The target is the bacterial addiction module toxin RelE: MSYQVEIAPAAVRQIKKLTPDIQQQVVQRLEELALEPRPDGVVKLSGSNSLYRVRLGAYRIIYQIQDNLLLVTVVKVGHRRDVYR

The starting design is a minibinder of 94 residues: PPSREEVERAYREARAFIEAVDGFLGLPMSTKGLADQARIVMRSSQEIAAVIDSRFAEEIRRAVSEARDPREALRGLKVILQELYRQARGMLGL

Modelled complex:
């Protein structure tokens, strides 16, 4: 079953700062999340927020899963050094 | 009438989604990906309109339903969000 992928406005701004090659890789990764929101290598971040992280080379995509809505919301995209703060 | 806090929030959200639409149109997104974002922007536009000017509710729906593709839908929603933004700004005295 396919999930809808929403990109939060702040995450759109972060993706726009990436090179076109990385932007394409991010978009492709998001399409994969629509088909499988918990891929191999996913990390669940702290407790009750339903936040998850996947890697894309040196970059990280942080997102929320709402299974009841079949919705993935991308909240942050950035280099691993920057994405947490 | 809406509170100043509600208008301030709608003002910030309108600005954020105007910028987000520009971002979506410039990203290498598939037609399905853009359609997903258009539905989300439509929902957010309806929430903003409910605070700022509920007369836009039908125009927002038509911007999506009458669009021939998601890019046209996003462009139409941006025009409406820009007007809601200008009205919200006026309500705040900015």
């Amino acid at each position: 079953m396919s999930y809808q992928v929403e990109i939060a406005p702040a995450a759109v701004r972060q993706i726009k700062k990436l090179t076109p090659d990385i932007q394409q890789q991010v978009v492709q990764r998001l399409e994969e999340l629509a088909l499988e929101p918990r891929p191999d290598g996913v990390v669940k971040l702290s407790g009750s927020n339903s936040l998850y992280r996947v890697r894309l080379g040196a970059y990280r995509i942080i997102y929320q899963i709402q299974d009841n809505l079949l919705l993935v919301t991308v909240v942050k995209v950035g280099h691993r050094r920057d994405v947490y703060r | 009438p809406p509170s100043r806090e509600e208008v301030e929030r709608a003002y910030r959200e309108a600005r954020a989604f105007i910028e987000a639409v520009d971002g979506f149109l410039g990203l290498p997104m598939s037609t399905k990906g853009l359609a997903d974002q258009a539905r989300i922007v439509m929902r957010s536009s309806q929430e903003i309109a409910a605070v700022i000017d509920s007369r836009f509710a039908e125009e927002i729906r038509r911007a999506v339903s009458e669009a021939r593709d998601p890019r046209e839908a996003l462009r139409g929603l941006k025009v409406i969000l820009q007007e809601l933004y200008r009205q919200a700004r006026g309500m705040l005295g900015l």

The site on RelE combines a strand, Q4 to I7, with a neighbouring helical surface. On the binder's first helix, A16, F17 and A20 gather around target P9, and F24 rests against target I7 and V12. In the following loop, L27 meets target I15 and Q23, P28 covers target Q23, Q24 and V27, and S30 hydrogen bonds to target E31. The binder's second helix presents D36, Q37 and I40 to the strand.

All structures and binding outcomes here are computed predictions, untested by experiment. Each design is built from the best so far, called the parent, and compared with it. Substitutions always refer to the binder.

The first design combines P2S and M29L. Binder P2 has no steady contact with RelE, while M29, in the interface loop, grazes target I7 and V27. Predicted affinity following the pair turns out higher, and both are carried forward. S2 still makes no steady contact, L29 settles against target V27, and binder D36 gains a hydrogen bond to the backbone of target V5. A snugger fit by leucine is plausible, though the two substitutions are not tested separately.

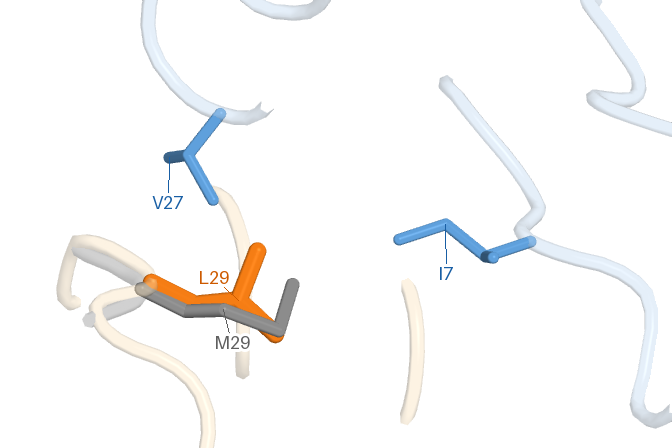
M29L beside target I7 and V27, with the old side chain in gray, the new one in orange and target residues in blue. These views use one predicted model apiece and draw its polar contacts as dashes; the text follows the consensus of the predictions, so the two can differ.

L29V shortens the leucine that now rests on target V27. Carrying it, the modelled complex appears far less stable than the parent. Valine only brushes V27, and the hydrogen bond from binder S30 to target E31 disappears. The shorter side chain probably lacks the reach to keep this loop seated.

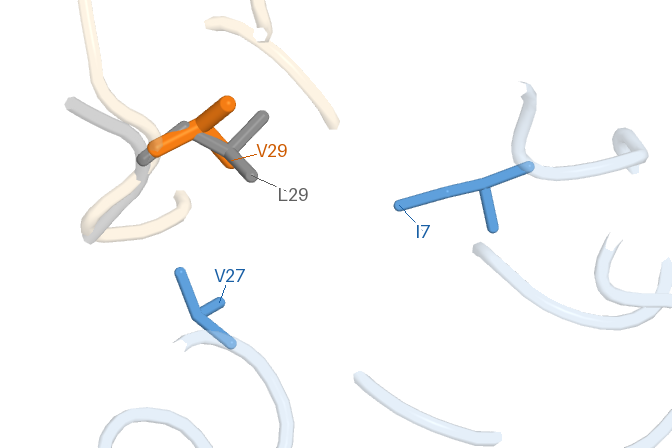
L29V beside target I7 and V27.

L29H changes the same leucine and comes with R39M, at a second-helix arginine that lightly touches target Q4. Against RelE, this design shows a large loss in predicted affinity. No reliable bound arrangement emerges, so there are no new contacts to read. A polar histidine may suit the hydrophobic surface of target V27 poorly, although R39M could contribute.

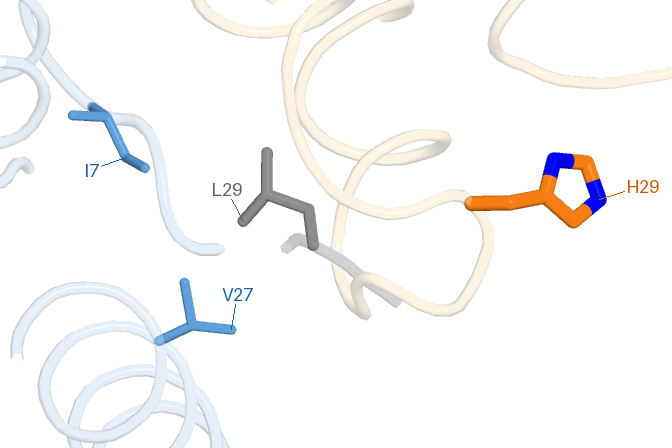
L29H laid onto the parent's pose, near target I7 and V27.

L29I and R39N revisit those two positions, facing target V27 and Q4 respectively. Next to the parent, this design is predicted to bind about equally well, and the parent stays. I29 skims target I7 and V27, and N39 remains at the fringe of Q4. Isoleucine branches like valine but is as large as leucine, which suggests that aliphatic size matters. The contacts alone, light for both isoleucine and valine, do not settle the point.

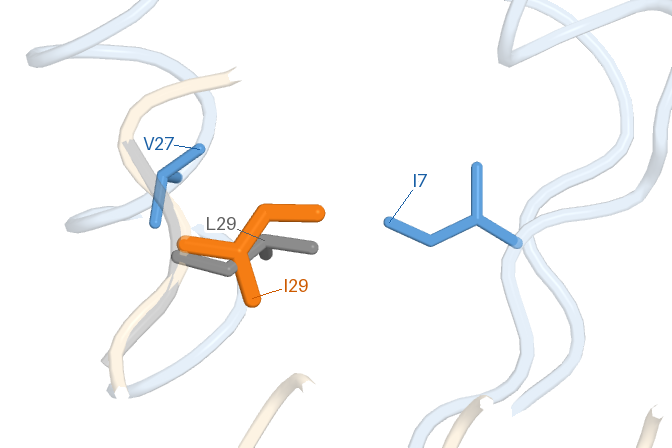
L29I beside target I7 and V27.

Q37N shortens a second-helix glutamine that hydrogen bonds to the backbone of target V5 and I7 and leans on I7. It comes with I60A, at a third-helix position without steady target contact. Predicted affinity turns out higher, and both substitutions enter the parent. N37 keeps the backbone bonds and now lies against target E6. An amide can both donate and accept hydrogen bonds, as a strand edge requires, and the shorter one may do so with less flexibility to lose. A contribution from I60A cannot be excluded.

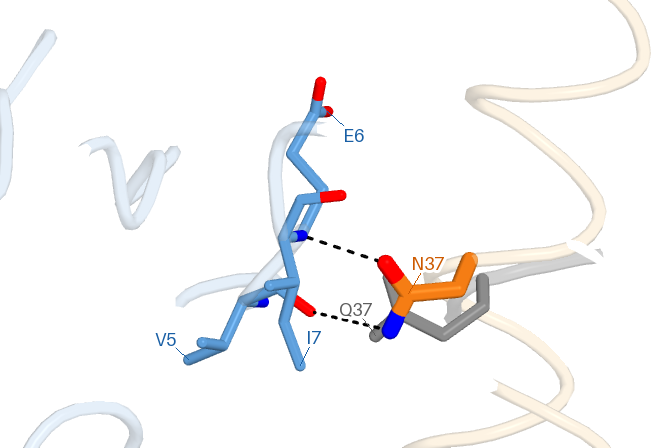
Q37N beside target V5, E6 and I7.

N37E replaces that strand-binding amide, while I40N replaces a second-helix isoleucine resting on target E6. With both, the modelled complex appears far less stable than the parent, and the binder cannot be placed with confidence. A glutamate side chain cannot donate a hydrogen bond to a backbone carbonyl, and asparagine at 40 gives up hydrophobic surface. Either could loosen the hold on the strand.

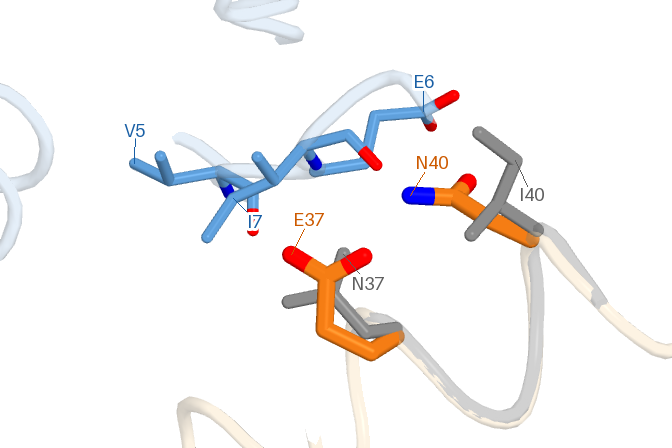
N37E and I40N superimposed on the parent's pose, with target V5, E6 and I7.

R43Y alters a second-helix arginine that forms a salt bridge with target E6. The prediction for this design is a loss in affinity. Tyrosine finds no steady partner on RelE. The missing charge pair may matter in this parent, but the ring itself could also be a poor fit, and one substitution cannot distinguish these explanations.

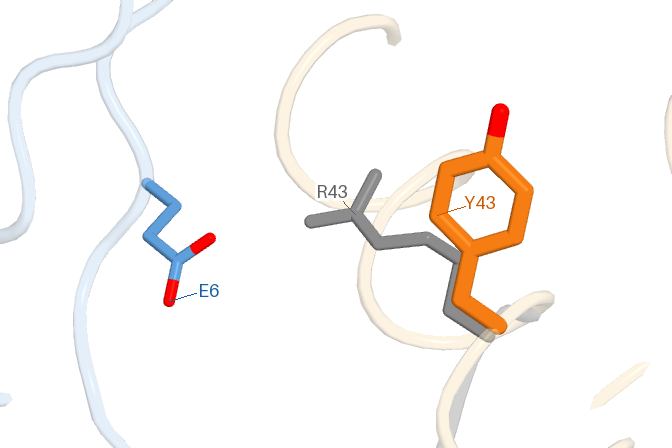
R43Y beside target E6.

E19R reverses the charge of a first-helix glutamate that just reaches target R13. Compared with the parent, it is expected to bind far worse. The model offers no dependable pose. A likely cause is repulsion between the new arginine and R13, since charges act over a distance even where side chains hardly meet.

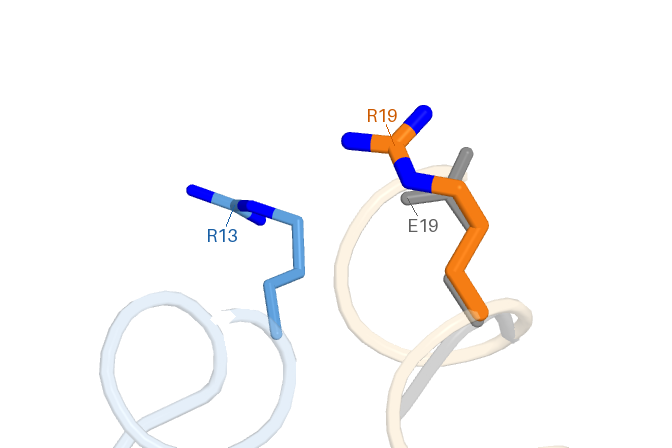
E19R laid onto the parent's pose, near target R13.

A16F and L29Y introduce aromatic rings at a first-helix alanine that grazes target P9 and at the loop leucine on target V27. Computed affinity following these substitutions turns out far lower, with no well-defined binding mode. Either ring may need more room than the interface offers, and their effects cannot be separated.

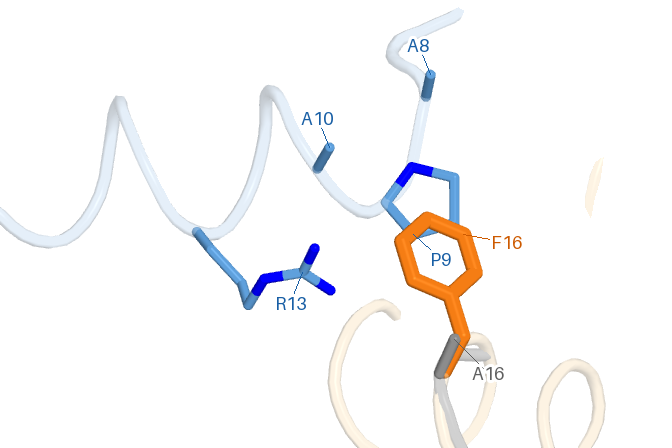
A16F overlaid on the parent's pose, with target A8, P9, A10 and R13.

G23L adds a side chain where the first helix passes close to target V12 and K16, and R39K changes the arginine at the edge of target Q4. Carrying both, the predicted complex appears much less stable than the parent, and its geometry is uncertain. Lysine preserves the charge at 39, so crowding by leucine at 23 is the more natural inference, though it is not isolated.

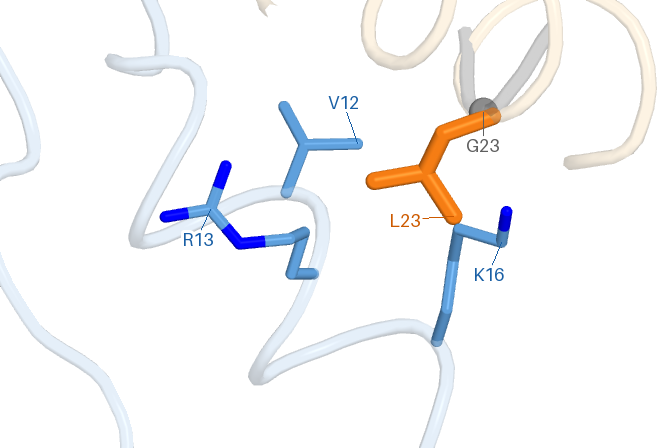
G23L placed on the parent's pose, with target V12, R13 and K16.

P28L replaces the loop proline that sits against target Q23, Q24 and V27. Assessed against RelE, it gives a large predicted loss in affinity. No convincing pose remains. Proline restricts the backbone as well as supplying a compact nonpolar surface, so leucine may sacrifice both the shape of the loop and its fit.

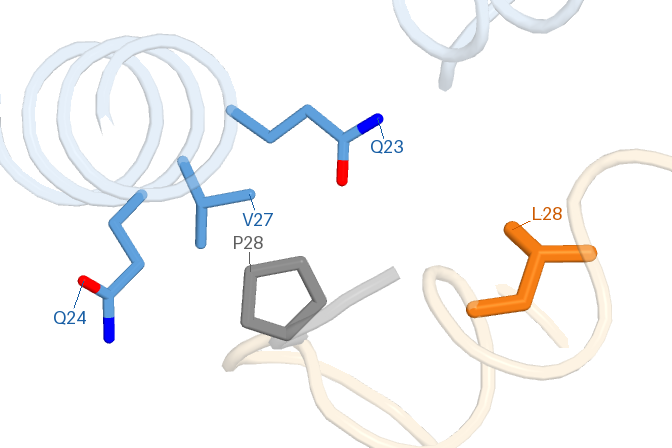
P28L laid onto the parent's pose, with target Q23, Q24 and V27.

S30Q lengthens a loop serine that, in this parent, only brushes target E31, and R43F replaces the arginine paired with target E6. Beside the parent, this design is predicted to bind far worse, and its position on RelE is unresolved. Glutamine may be too long for the loop, and phenylalanine puts another ring at 43. Either or both could be responsible.

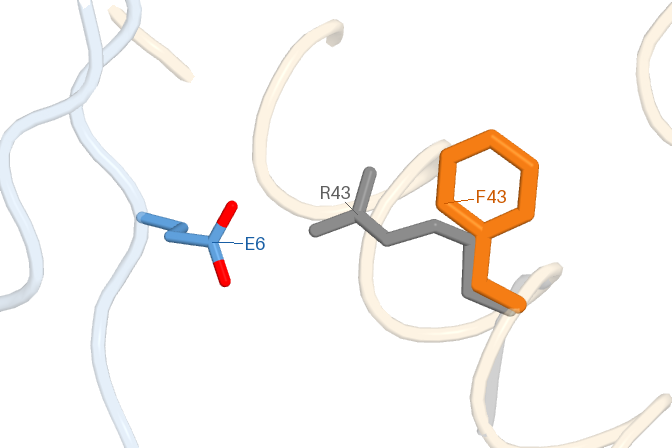
R43F superimposed on the parent's pose, near target E6.

D36L and R39P both lie in the second helix. Binder D36 contacts target Q4 and hydrogen bonds to the backbone of V5, while R39 skims Q4. Predicted affinity turns out far lower, without a trustworthy bound structure. Leucine cannot make the side-chain hydrogen bond, and proline tends to disrupt a helix, so there are two plausible causes.

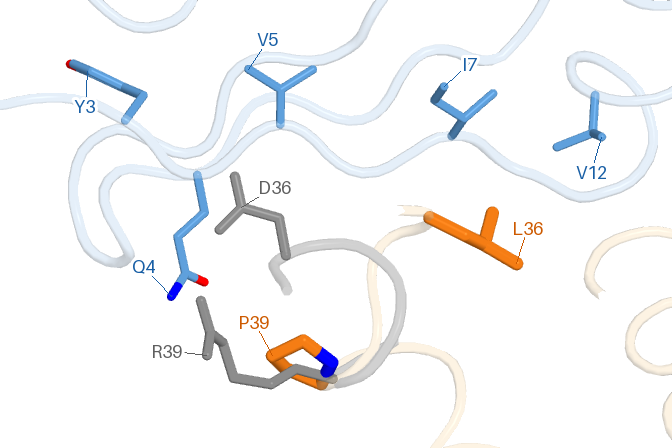
D36L and R39P overlaid on the parent's pose, with target Y3, Q4, V5, I7 and V12.

I40F enlarges the second-helix isoleucine that lies against target E6. Carrying it, the modelled complex appears more stable than the parent, and this design becomes the new parent. F40 spreads across target E6, I7, A8 and P9. Binder A16 also closes onto P9, while N37 gives up its contact with E6. Here a single substitution earns the credit, probably because the broad ring covers the junction of strand and helix that isoleucine cannot reach.

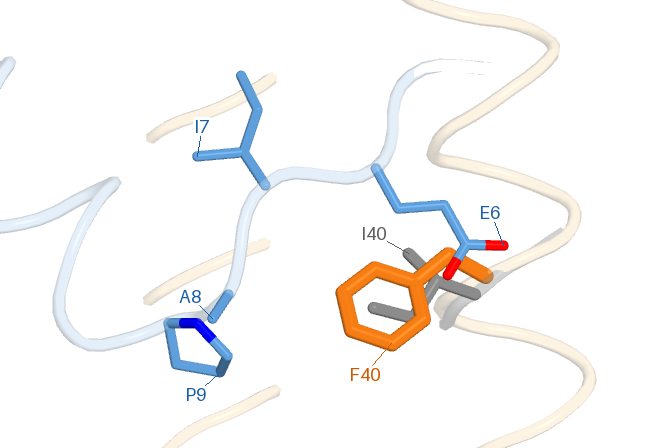
I40F beside target E6, I7, A8 and P9.

M91L changes a fourth-helix methionine with no steady target contact. The prediction is essentially no change in affinity, and the substitution is not kept. Leucine likewise stays clear of RelE, as is reasonable for a conservative exchange away from the interface.

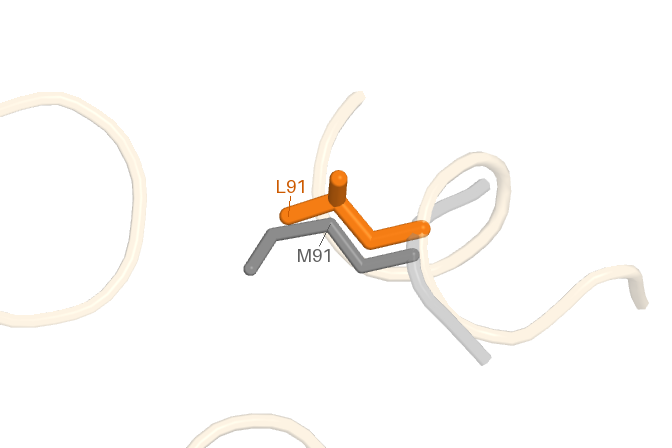
M91L, with no target residue close enough to be drawn.

K32Y replaces a second-helix lysine that hydrogen bonds to the backbone of target Y3, and F40H replaces the ring spanning target E6 to P9. Next to the parent, this design is expected to bind far worse. Y32 has no steady contact, H40 retains only target E6, and binder A16 loses its packing against P9. The smaller, more polar ring seems a poor stand-in for phenylalanine, but the lost bond at 32 may share the blame.

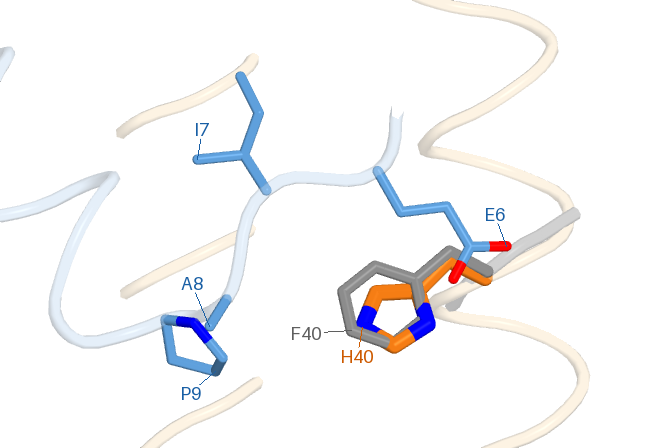
F40H beside target E6, I7, A8 and P9.

R43D reverses the charge of the arginine that pairs with target E6. Predicted affinity turns out about unchanged, and the parent keeps R43. Aspartate makes no steady contact, while binder N37 regains its contact with E6. The salt bridge therefore looks dispensable in this parent. The earlier loss with R43Y may reflect tyrosine itself, or a greater reliance on arginine when F40 is absent.

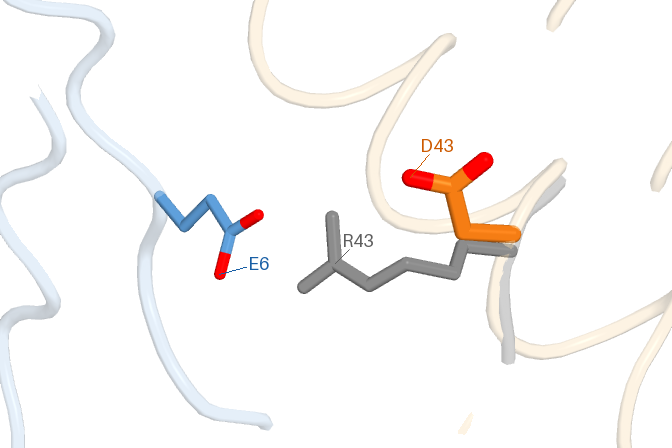
R43D beside target E6.

N37W and R39Q replace the asparagine bonded to the backbone of target V5 and I7 and the arginine bordering target Q4. With this pair, the computed complex appears far less stable than the parent, and no clear docking arrangement survives. Tryptophan is bulky and cannot reproduce the amide's paired donor and acceptor, making it the likelier cause, although R39Q is not tested alone.

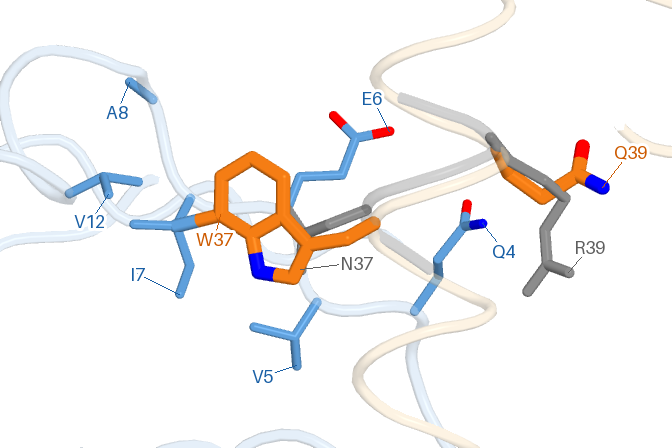
N37W and R39Q laid onto the parent's pose, with target Q4, V5, E6, I7, A8 and V12.

The best design overall carries P2S, M29L, Q37N, I40F and I60A. Its interface is modelled with confidence, and it is predicted to bind far better than the start.

Its sequence is: PSSREEVERAYREARAFIEAVDGFLGLPLSTKGLADNARFVMRSSQEIAAVIDSRFAEEARRAVSEARDPREALRGLKVILQELYRQARGMLGL

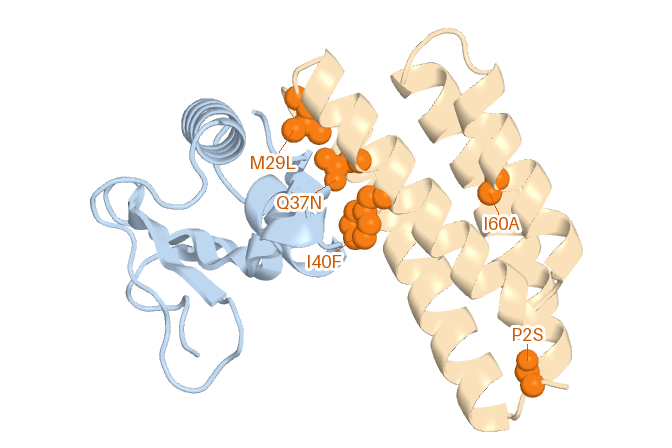
The whole final complex, with RelE in pale blue, the binder in pale orange and side chains that differ from the start as orange spheres.

Along the RelE strand, the predictions favor polar side chains that bond to the target backbone: binder K32 to Y3, D36 to V5, and a short amide at 37 to V5 and I7. Beside them, they favor phenylalanine at 40, covering target E6 to P9, which is the only gain traced to a single substitution. Over the helical surface, the favored design uses nonpolar packing, with binder A16, F17 and A20 around target P9, F24 on I7 and V12, and L27 on I15. In the loop it keeps proline at 28, a leucine-sized aliphatic residue at 29 against target V27, and a small serine at 30 near target E31.

The predictions argue against arginine at binder position 19, near target R13, and against leucine at 28 or valine at 29. With less certainty, because the substitutions come in pairs, they also disfavor bulk at 16 and 23, rings at 29, acidic or bulky residues at 37, polar residues at 40, loss of the backbone bonds at 32 and 36, and proline at 39. Position 43 can do without its salt bridge when F40 is present, though neither design with an aromatic residue there is predicted to bind as well as its parent.